# Fitting a nanobody to a bacterial carrier domain

The site on this bacterial carrier domain-containing protein poses a problem of mixed chemistry. Its helices present hydrophobic side chains (I49, I51, L52, V55, V56) among polar ones, while neighbouring loops carry acidic D47 and basic R40, K73, K74 and R77. A binder has to cover the greasy surface without stranding charges away from water.

Target sequence: MQNAETANSELFKDVVQLIVEAVNLRGVDASTLTPETSLREGGLELDSIDILEIVVTIEHRYGVKIANAEDGKKHFRNLGSIAEFVRQHRVQP

Starting nanobody: QVQLQQSGGGLVQAGGSLRLSCAASGRTSSISAVGWFRQAPGKEREFVGGIEMSSGGTTYADSVRGRFTISRDDAKATVYLQMNSLKPEDTAVYYCATFEMDVDDDGIAVNVIWGQGTQVTVSS

Here is the predicted structure of the unmutated complex.
């Protein structure tokens, strides 16, 4: 019951689309990506440059600070944790 | 802790070349990648290119591919951005950023340190 309310499908879609565009993921259908998709091993297999690009792009687009956070690992585990962090901290333009 | 010193910017005519430098000091052994970004007046910051330190692999934005080249001098802990065939639309403040990444079963911790920025102006 509570888990059914944690997904924000519109924000999640926005975040995923931004990531796909930022790192130019060829052959990836964004509709197949889930909140549990890892950015690295077992998931998108992104390298350090890709992750840097994503962090900078998300921070700029949503006005959030992911880099240098004390709890950074909790916020950057998978696509879902990124989207949830954005939902909680974003500054709407 | 890492400190960055940028240099090499300035004014150049269209078609010209510049080389930007990003020199790192301090705890540089933990740097995973170095990226170059730029921001023109009234525009969002955009990725220009980057280098992954372990592999030496480079990546470039479409707008600069074939014109810009990233290289490094490990002895000087310095990454370079060689910019050739410059166009007026390349006018921007250019930033280098070092990226530290710590990955384990719990997730990814990221640290980004930005350089101070270097103005590049390309006149027509």
């Amino acid at each position: 019951m509570q888990n059914a309310e944690t997904a924000n499908s519109e924000l999640f879609k926005d975040v995923v689309q931004l990531i796909v565009e930022a790192v130019n993921l060829r052959g990836v259908d964004a509709s197949t990506l889930t909140p549990e998709t890892s950015l690295r091993e077992g998931g998108l297999e992104l390298d350090s440059i890709d992750i840097l690009e994503i962090v900078v792009t998300i921070e700029h687009r949503y006005g959030v600070k992911i880099a240098n956070a004390e709890d950074g690992k909790k916020h950057f585990r998978n696509l879902g944790s990124i989207a949830e962090f954005v939902r909680q901290h974003r500054v709407q333009p | 802790q890492v400190q960055l010193q940028q240099s090499g910017g300035g004014l150049v005519q269209a078609g010209g070349s510049l080389r930007l430098s990003c020199a790192a000091s301090g705890r540089t052994s933990s740097i995973s990648a170095v990226g170059w970004f730029r921001q023109a007046p009234g525009k969002e910051r955009e990725f220009v290119g980057g280098i992954e330190m372990s592999s030496g692999g480079t990546t470039y934005a479409d707008s600069v591919r074939g014109r810009f080249t990233i290289s490094r001098d490990d002895a000087k802990a310095t990454v370079y951005l060689q910019m050739n065939s410059l166009k007026p639309e390349d006018t921007a403040v250019y930033y280098c950023a070092t990226f530290e990444m710590d990955v384990d079963d719990d997730g990814i911790a990221v640290n980004v340190i930005w350089g101070q920025g270097t103005q590049v102006t390309v006149s027509s």

Numbering runs sequentially along each chain, without an antibody numbering scheme. All structures and binding changes here come from a computer model judging predicted interfaces, and none is measured.

Each step mutates the nanobody and compares it with the reference, the best design so far, which is replaced only when a variant beats it. Residues belong to the nanobody unless marked as the target's.

## Step 1: E52K and D102E

With E52K and D102E, predicted binding is weaker. In the reference, CDR2 residue E52 rests against target S48 and I49, close to the like charge of target D47, while D102 in CDR3 forms a salt bridge with target K73. Lysine looks a natural partner for that aspartate, but the model cannot place the variant confidently, and either mutation could be responsible.

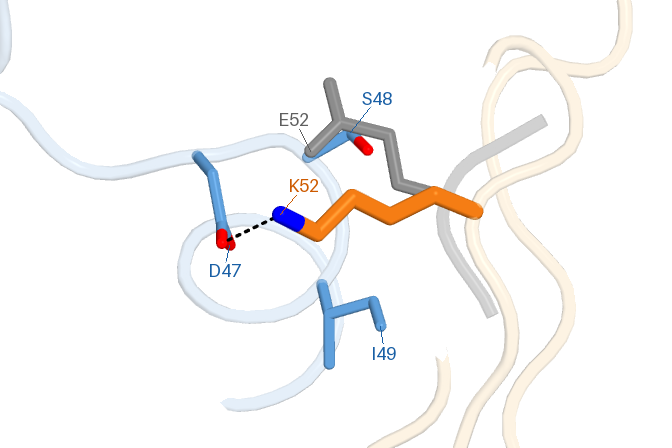
E52K beside target D47, S48 and I49, with the old side chain gray, the new one orange and target residues blue. The close-ups each come from a single predicted structure, whose polar contacts are dashed; the text counts only contacts that most of the models share.

## Step 2: I51F and I108V

Together, I51F and I108V leave predicted affinity about level. CDR2 position 51 only grazes target I49 with either side chain. In CDR3, the shorter valine keeps I108's contact with target F76 but loses target R40, suggesting that this second contact is dispensable.

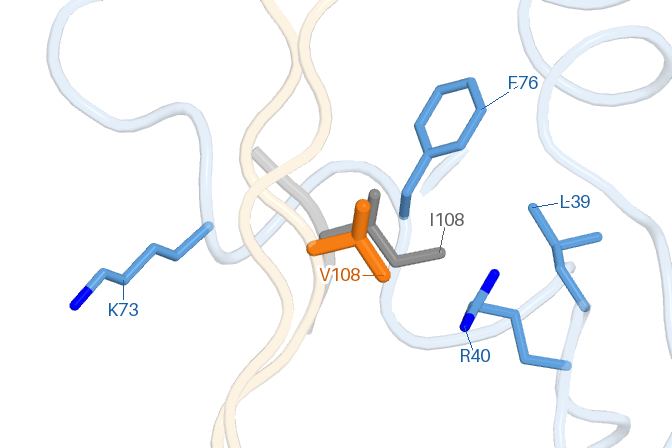
I108V with target R40, K73 and F76.

## Step 3: A33L and V110I

The pairing of A33L and V110I is expected to hurt. A33 in CDR1 lies against target S48. V110 in CDR3 nestles against target V55, I66 and A67, and its backbone hydrogen-bonds to that of target N68. Both mutations add bulk, so crowding is plausible, but no reliable pose emerges to show where.

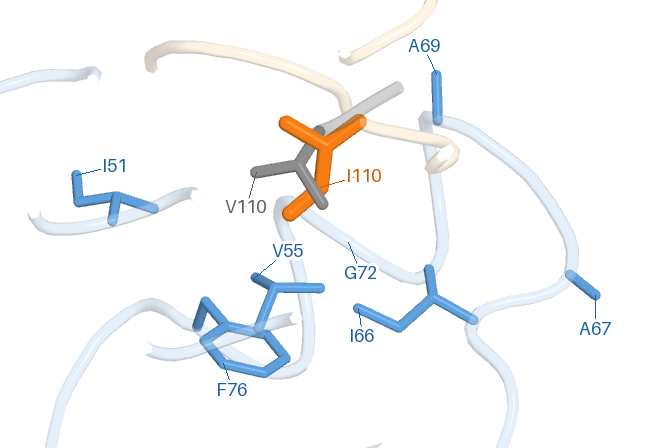
V110I among target I51, V55, I66, A67 and F76.

## Step 4: A97W and F99S

A variant with A97W and F99S, both in CDR3, scores far below the reference. F99 covers target S48, I51 and L52, whereas A97 just brushes target L52. Serine gives up a broad nonpolar surface, and tryptophan may not fit in an alanine's space. Either could explain why the binding pose becomes uncertain.

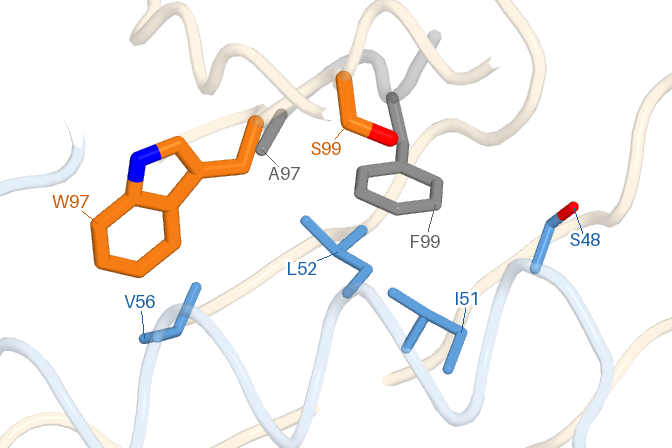
F99S and A97W near target S48, I51, L52 and V56.

## Step 5: G57D and I108P

G57D with I108P makes no appreciable difference to predicted binding. CDR2 position 57 stays marginal to target I49. Proline at 108 exchanges target R40 and F76 for target I51, while V110 gains target G72 and F76, and V112 gains target V55. These gains may offset the losses: V110's backbone hydrogen bond, M101's contact with target I51, and framework E44's with target H60.

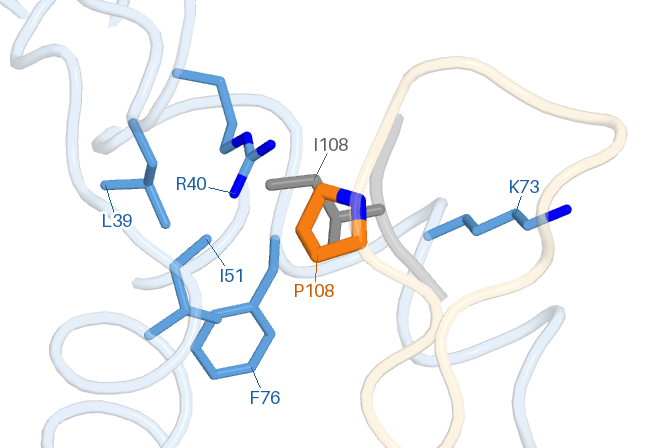
I108P with target R40, I51 and F76.

## Step 6: D102N and A109P

After D102N and A109P, the design scores on a par with the reference. Neutral asparagine loses the salt bridge to target K73, and CDR3 position 109 moves from that lysine to target I51. The same E44, M101 and V110 interactions disappear as in step 5. However, D105 now meets target K73, and E52 and D106 form hydrogen bonds with target S48 and R40, respectively, which may compensate.

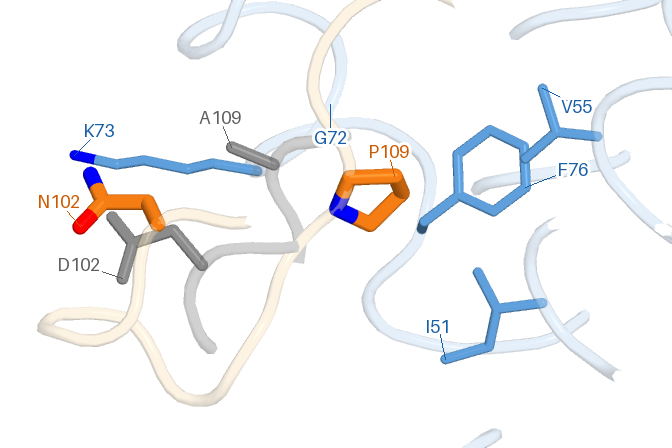
A109P and D102N near target I51, K73 and F76.

## Step 7: A33K and D104E

Predicted affinity is much lower with A33K and D104E. The first puts a long, charged chain where alanine meets target S48. The second lengthens a CDR3 acid that pairs with target K73, preserving its charge. Without a trustworthy pose the cause is open, though this is another setback involving a larger residue at 33.

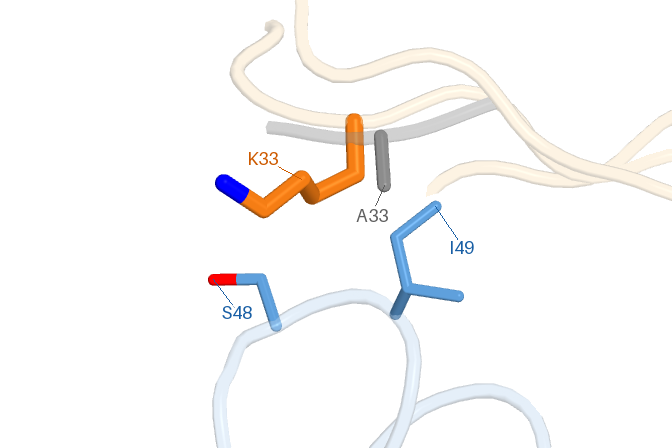
A33K beside target S48 and I49.

## Step 8: G35D and G107S

Combining G35D and G107S is expected to hurt badly. G35 in CDR1 sits at the edge of target L52, and G107 in CDR3 skims target K73, F76 and R77. The model finds no convincing placement. Burying an aspartate beside leucine would be costly, which makes G35D a reasonable but unproven suspect.

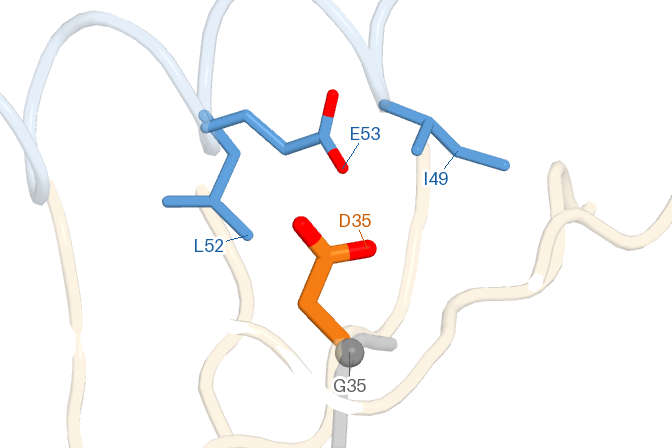
G35D near target I49, L52 and E53.

## Step 9: V34I and G107K

V34I and G107K leave predicted binding essentially unchanged. CDR1 position 34 still hardly reaches target L52, while K107 lies against target K73 and R77 despite their like charges. I108 gains target I51 and A109 gains target A69, but D106 approaches acidic target E41. V110's backbone hydrogen bond goes, as do the contacts of M101 with target I51 and V112 with target A67. Position 107 evidently has room for a side chain.

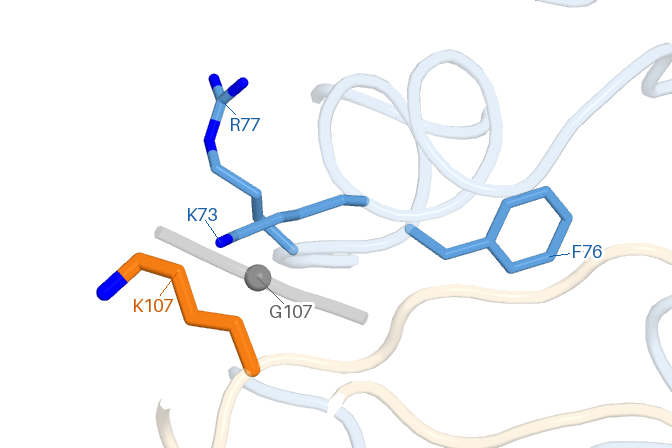
G107K with target K73, F76 and R77.

## Step 10: G35R and I51A

With G35R and I51A, predicted binding is far weaker. Both original residues are barely in contact, G35 with target L52 and I51 with target I49, and the variant has no dependable pose. A charge at 35 again accompanies a large drop, hinting at a cramped, nonpolar space, although trimming I51 could also disturb the nanobody's own packing.

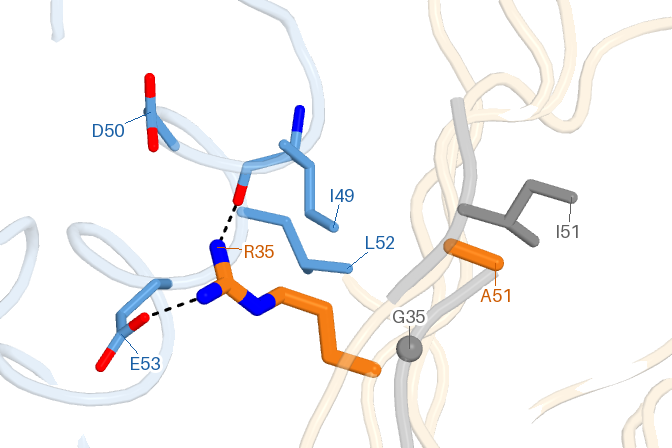
G35R and I51A near target I49, D50, L52 and E53.

## Step 11: G107Y

G107Y alone scores about even with the reference. Where glycine made little contact, tyrosine lies against target R40, D47 and I51 and hydrogen-bonds to target S48. Yet the same M101, V110 and V112 interactions are lost as in step 9. New contacts seem to buy little when they displace existing ones.

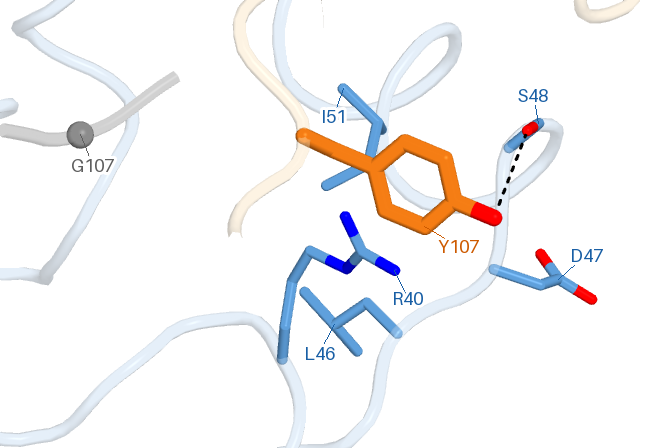
G107Y near target R40, D47, S48 and I51, with the old binder laid onto the new pose.

## Step 12: E52F

On its own, E52F lowers predicted affinity. It removes the like charge near target D47 and offers a ring to target S48 and I49, but the pose becomes unreliable. Considered alongside E52K, this suggests that glutamate's shape or hydrogen bonding outweighs any repulsion.

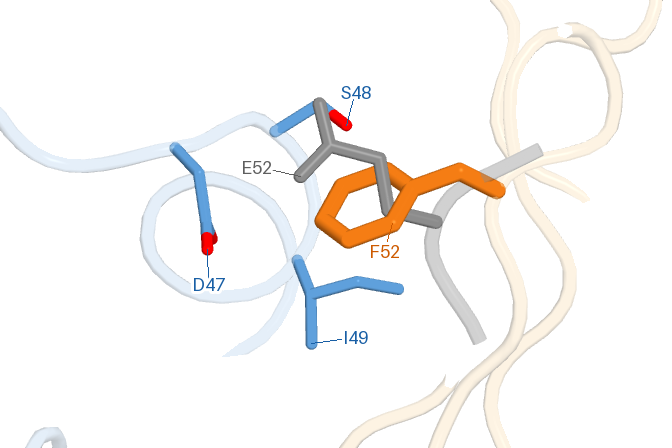
E52F beside target D47, S48 and I49.

## Step 13: G57Q

G57Q is expected neither to help nor to hurt. Glycine's faint contact with target I49 gives way to no lasting contact, and E52 and T59 also lose that isoleucine. This edge of CDR2 appears to contribute little.

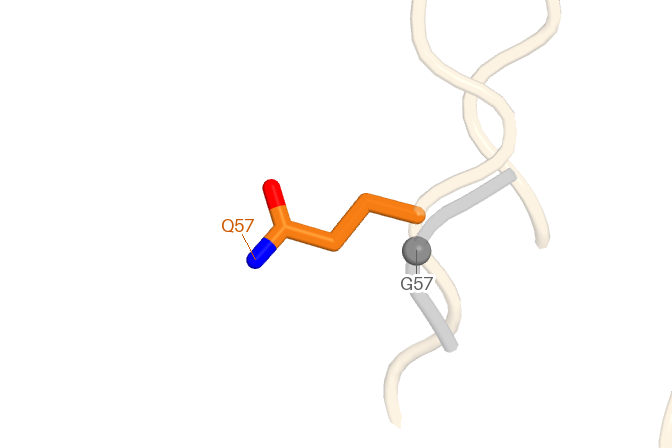
G57Q, with no target residue close enough to be drawn.

## Step 14: D106S

Predicted binding is stronger with D106S, which becomes the reference. This CDR3 aspartate only skirts target K73 and R77, and serine likewise skirts target K74 and R77, so direct contacts do not explain the gain. In the new model, D102 and D104 pair with target K74 instead of K73. Removing one acid from a very acidic loop may let it settle more favourably.

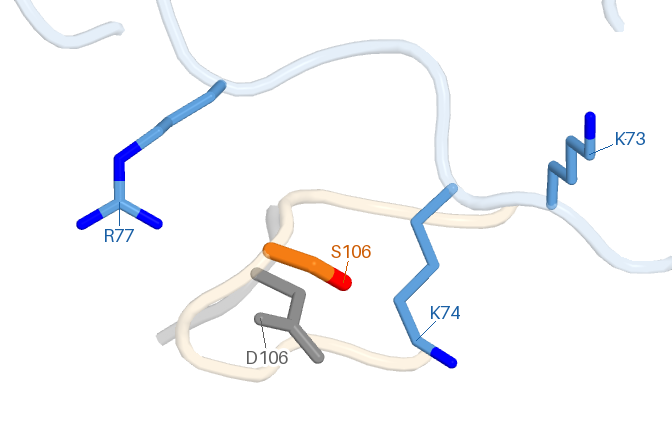
D106S near target K73, K74 and R77.

## Step 15: D102F and D104L

Introducing D102F and D104L gives a design that scores below the new reference. Both salt bridges to target K74 vanish; phenylalanine only brushes target A69, and leucine finds no steady partner. M101 also loses target I51, and V110 loses target A67 and its backbone hydrogen bond. Hydrophobic residues appear to be poor substitutes for acids facing a lysine.

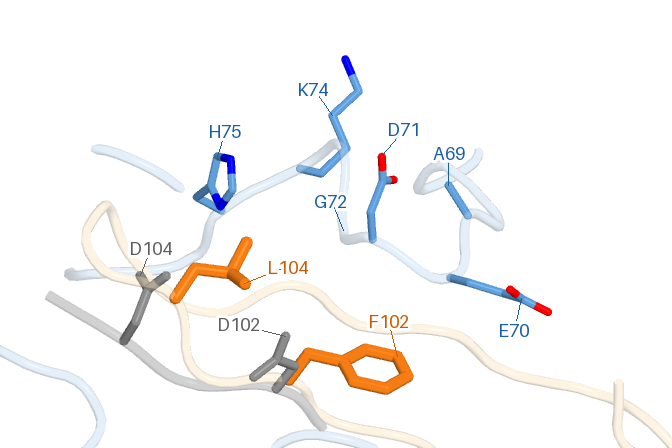
D104L and D102F near target A69, E70, D71 and K74.

## Step 16: A109E and V110I

A109E with V110I is expected to hurt. Position 109 trades contact with target K74 for a salt bridge to target K73. Meanwhile, I110 touches target F76 but lacks valine's contacts with target V55, I66 and A67 and its backbone bond to target N68. The salt bridge may come at the price of shifting the loop, though neither mutation is isolated.

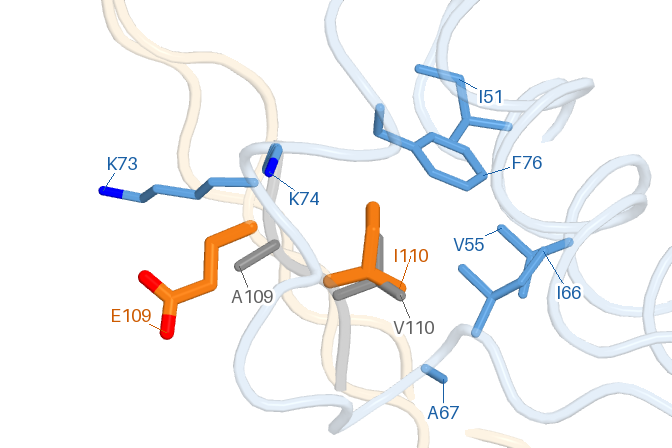
V110I and A109E with target V55, I66, A67, K73, K74 and F76.

## Step 17: A33G and V112I

Predicted affinity is higher with A33G and V112I, and both are carried forward. Glycine gives up the contact with target S48. In CDR3, I112 retains valine's packing on target L52 and A67 and its backbone hydrogen bond to target N68. Around them, F99 shifts from target I51 to I49, I108 gains target I51, and E52 and T59 leave target I49. Less bulk at 33, more at 112, or both may improve the fit.

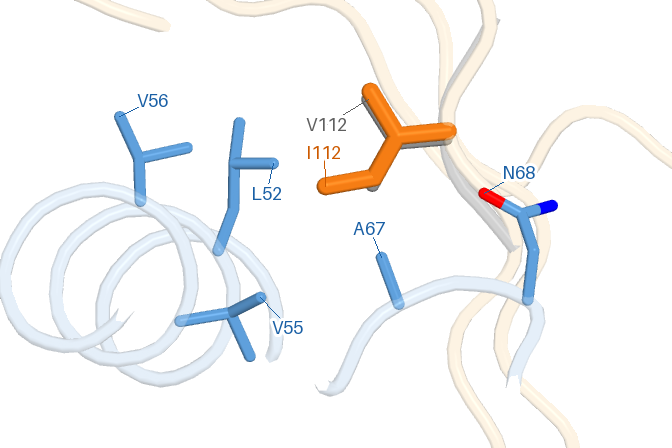
V112I among target L52, V55, V56, A67 and N68.

## Step 18: V103I

V103I leaves predicted affinity much as it was. The longer CDR3 side chain packs against target R40, which valine scarcely reached, but I108 loses that same contact. One residue seems simply to take over from another.

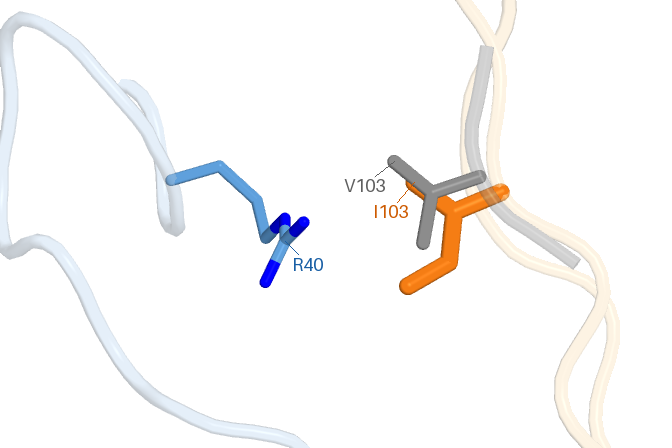
V103I beside target R40.

## Step 19: F99I and V110I

The combination of F99I and V110I scores above the reference and is kept. I99 retains target S48 and L52 and exchanges target I49 for I51. In the reference, V110 contributes only its backbone bond to target N68; I110 keeps this and adds packing on target I51, A67 and F76. I108 leaves target I51, while I112 gains target V55 and the S32 backbone hydrogen-bonds to target S48. V110I also featured in two setbacks, so its value may depend on its neighbours, perhaps on room left by the smaller residue at 99.

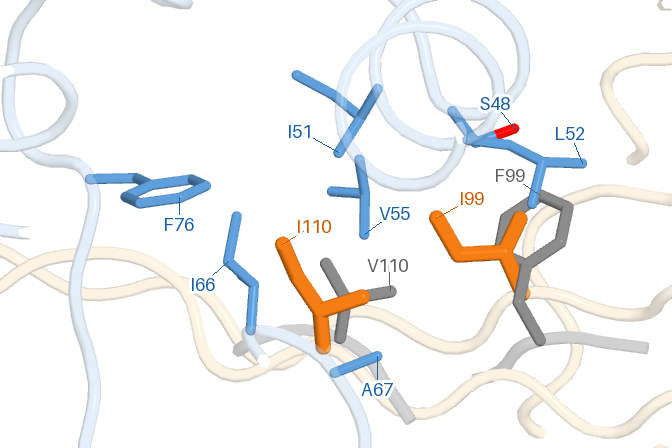
V110I and F99I with target S48, I51, L52, A67 and F76.

## The resulting design

The best design carries A33G, F99I, D106S, V110I and V112I. Its predicted binding is far stronger than the starting nanobody's, and its interface is modelled with confidence.

Final sequence: QVQLQQSGGGLVQAGGSLRLSCAASGRTSSISGVGWFRQAPGKEREFVGGIEMSSGGTTYADSVRGRFTISRDDAKATVYLQMNSLKPEDTAVYYCATIEMDVDDSGIAINIIWGQGTQVTVSS

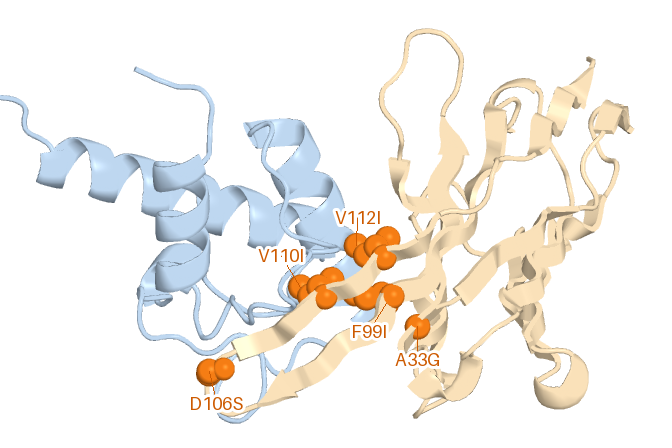
The final complex, with the target pale blue, the binder pale orange and side chains that differ from the start as orange spheres.

## What this target wants

The predictions favour a continuous hydrophobic cover over target I51, L52, V55, A67 and F76, supplied by I99, M101, I110 and I112. Framework aromatics F37, F47 and W114 extend it across target I49, L52 and V56. Backbone hydrogen bonds from positions 110 and 112, joined by a bond from N111, secure target N68.

At the polar rim, the predictions favour acids at 102 and 104 facing target K74, serine over aspartate at 106, and glutamate at 52, which ends up hydrogen-bonded to target S48. Positions 33, 35 and 97 seem best kept small, although that evidence comes from paired mutations. Avoid charges at 35, serine at 99, and hydrophobic replacements for the pair of acids. Extra contacts from 103 or 107 bring no predicted benefit when they displace others.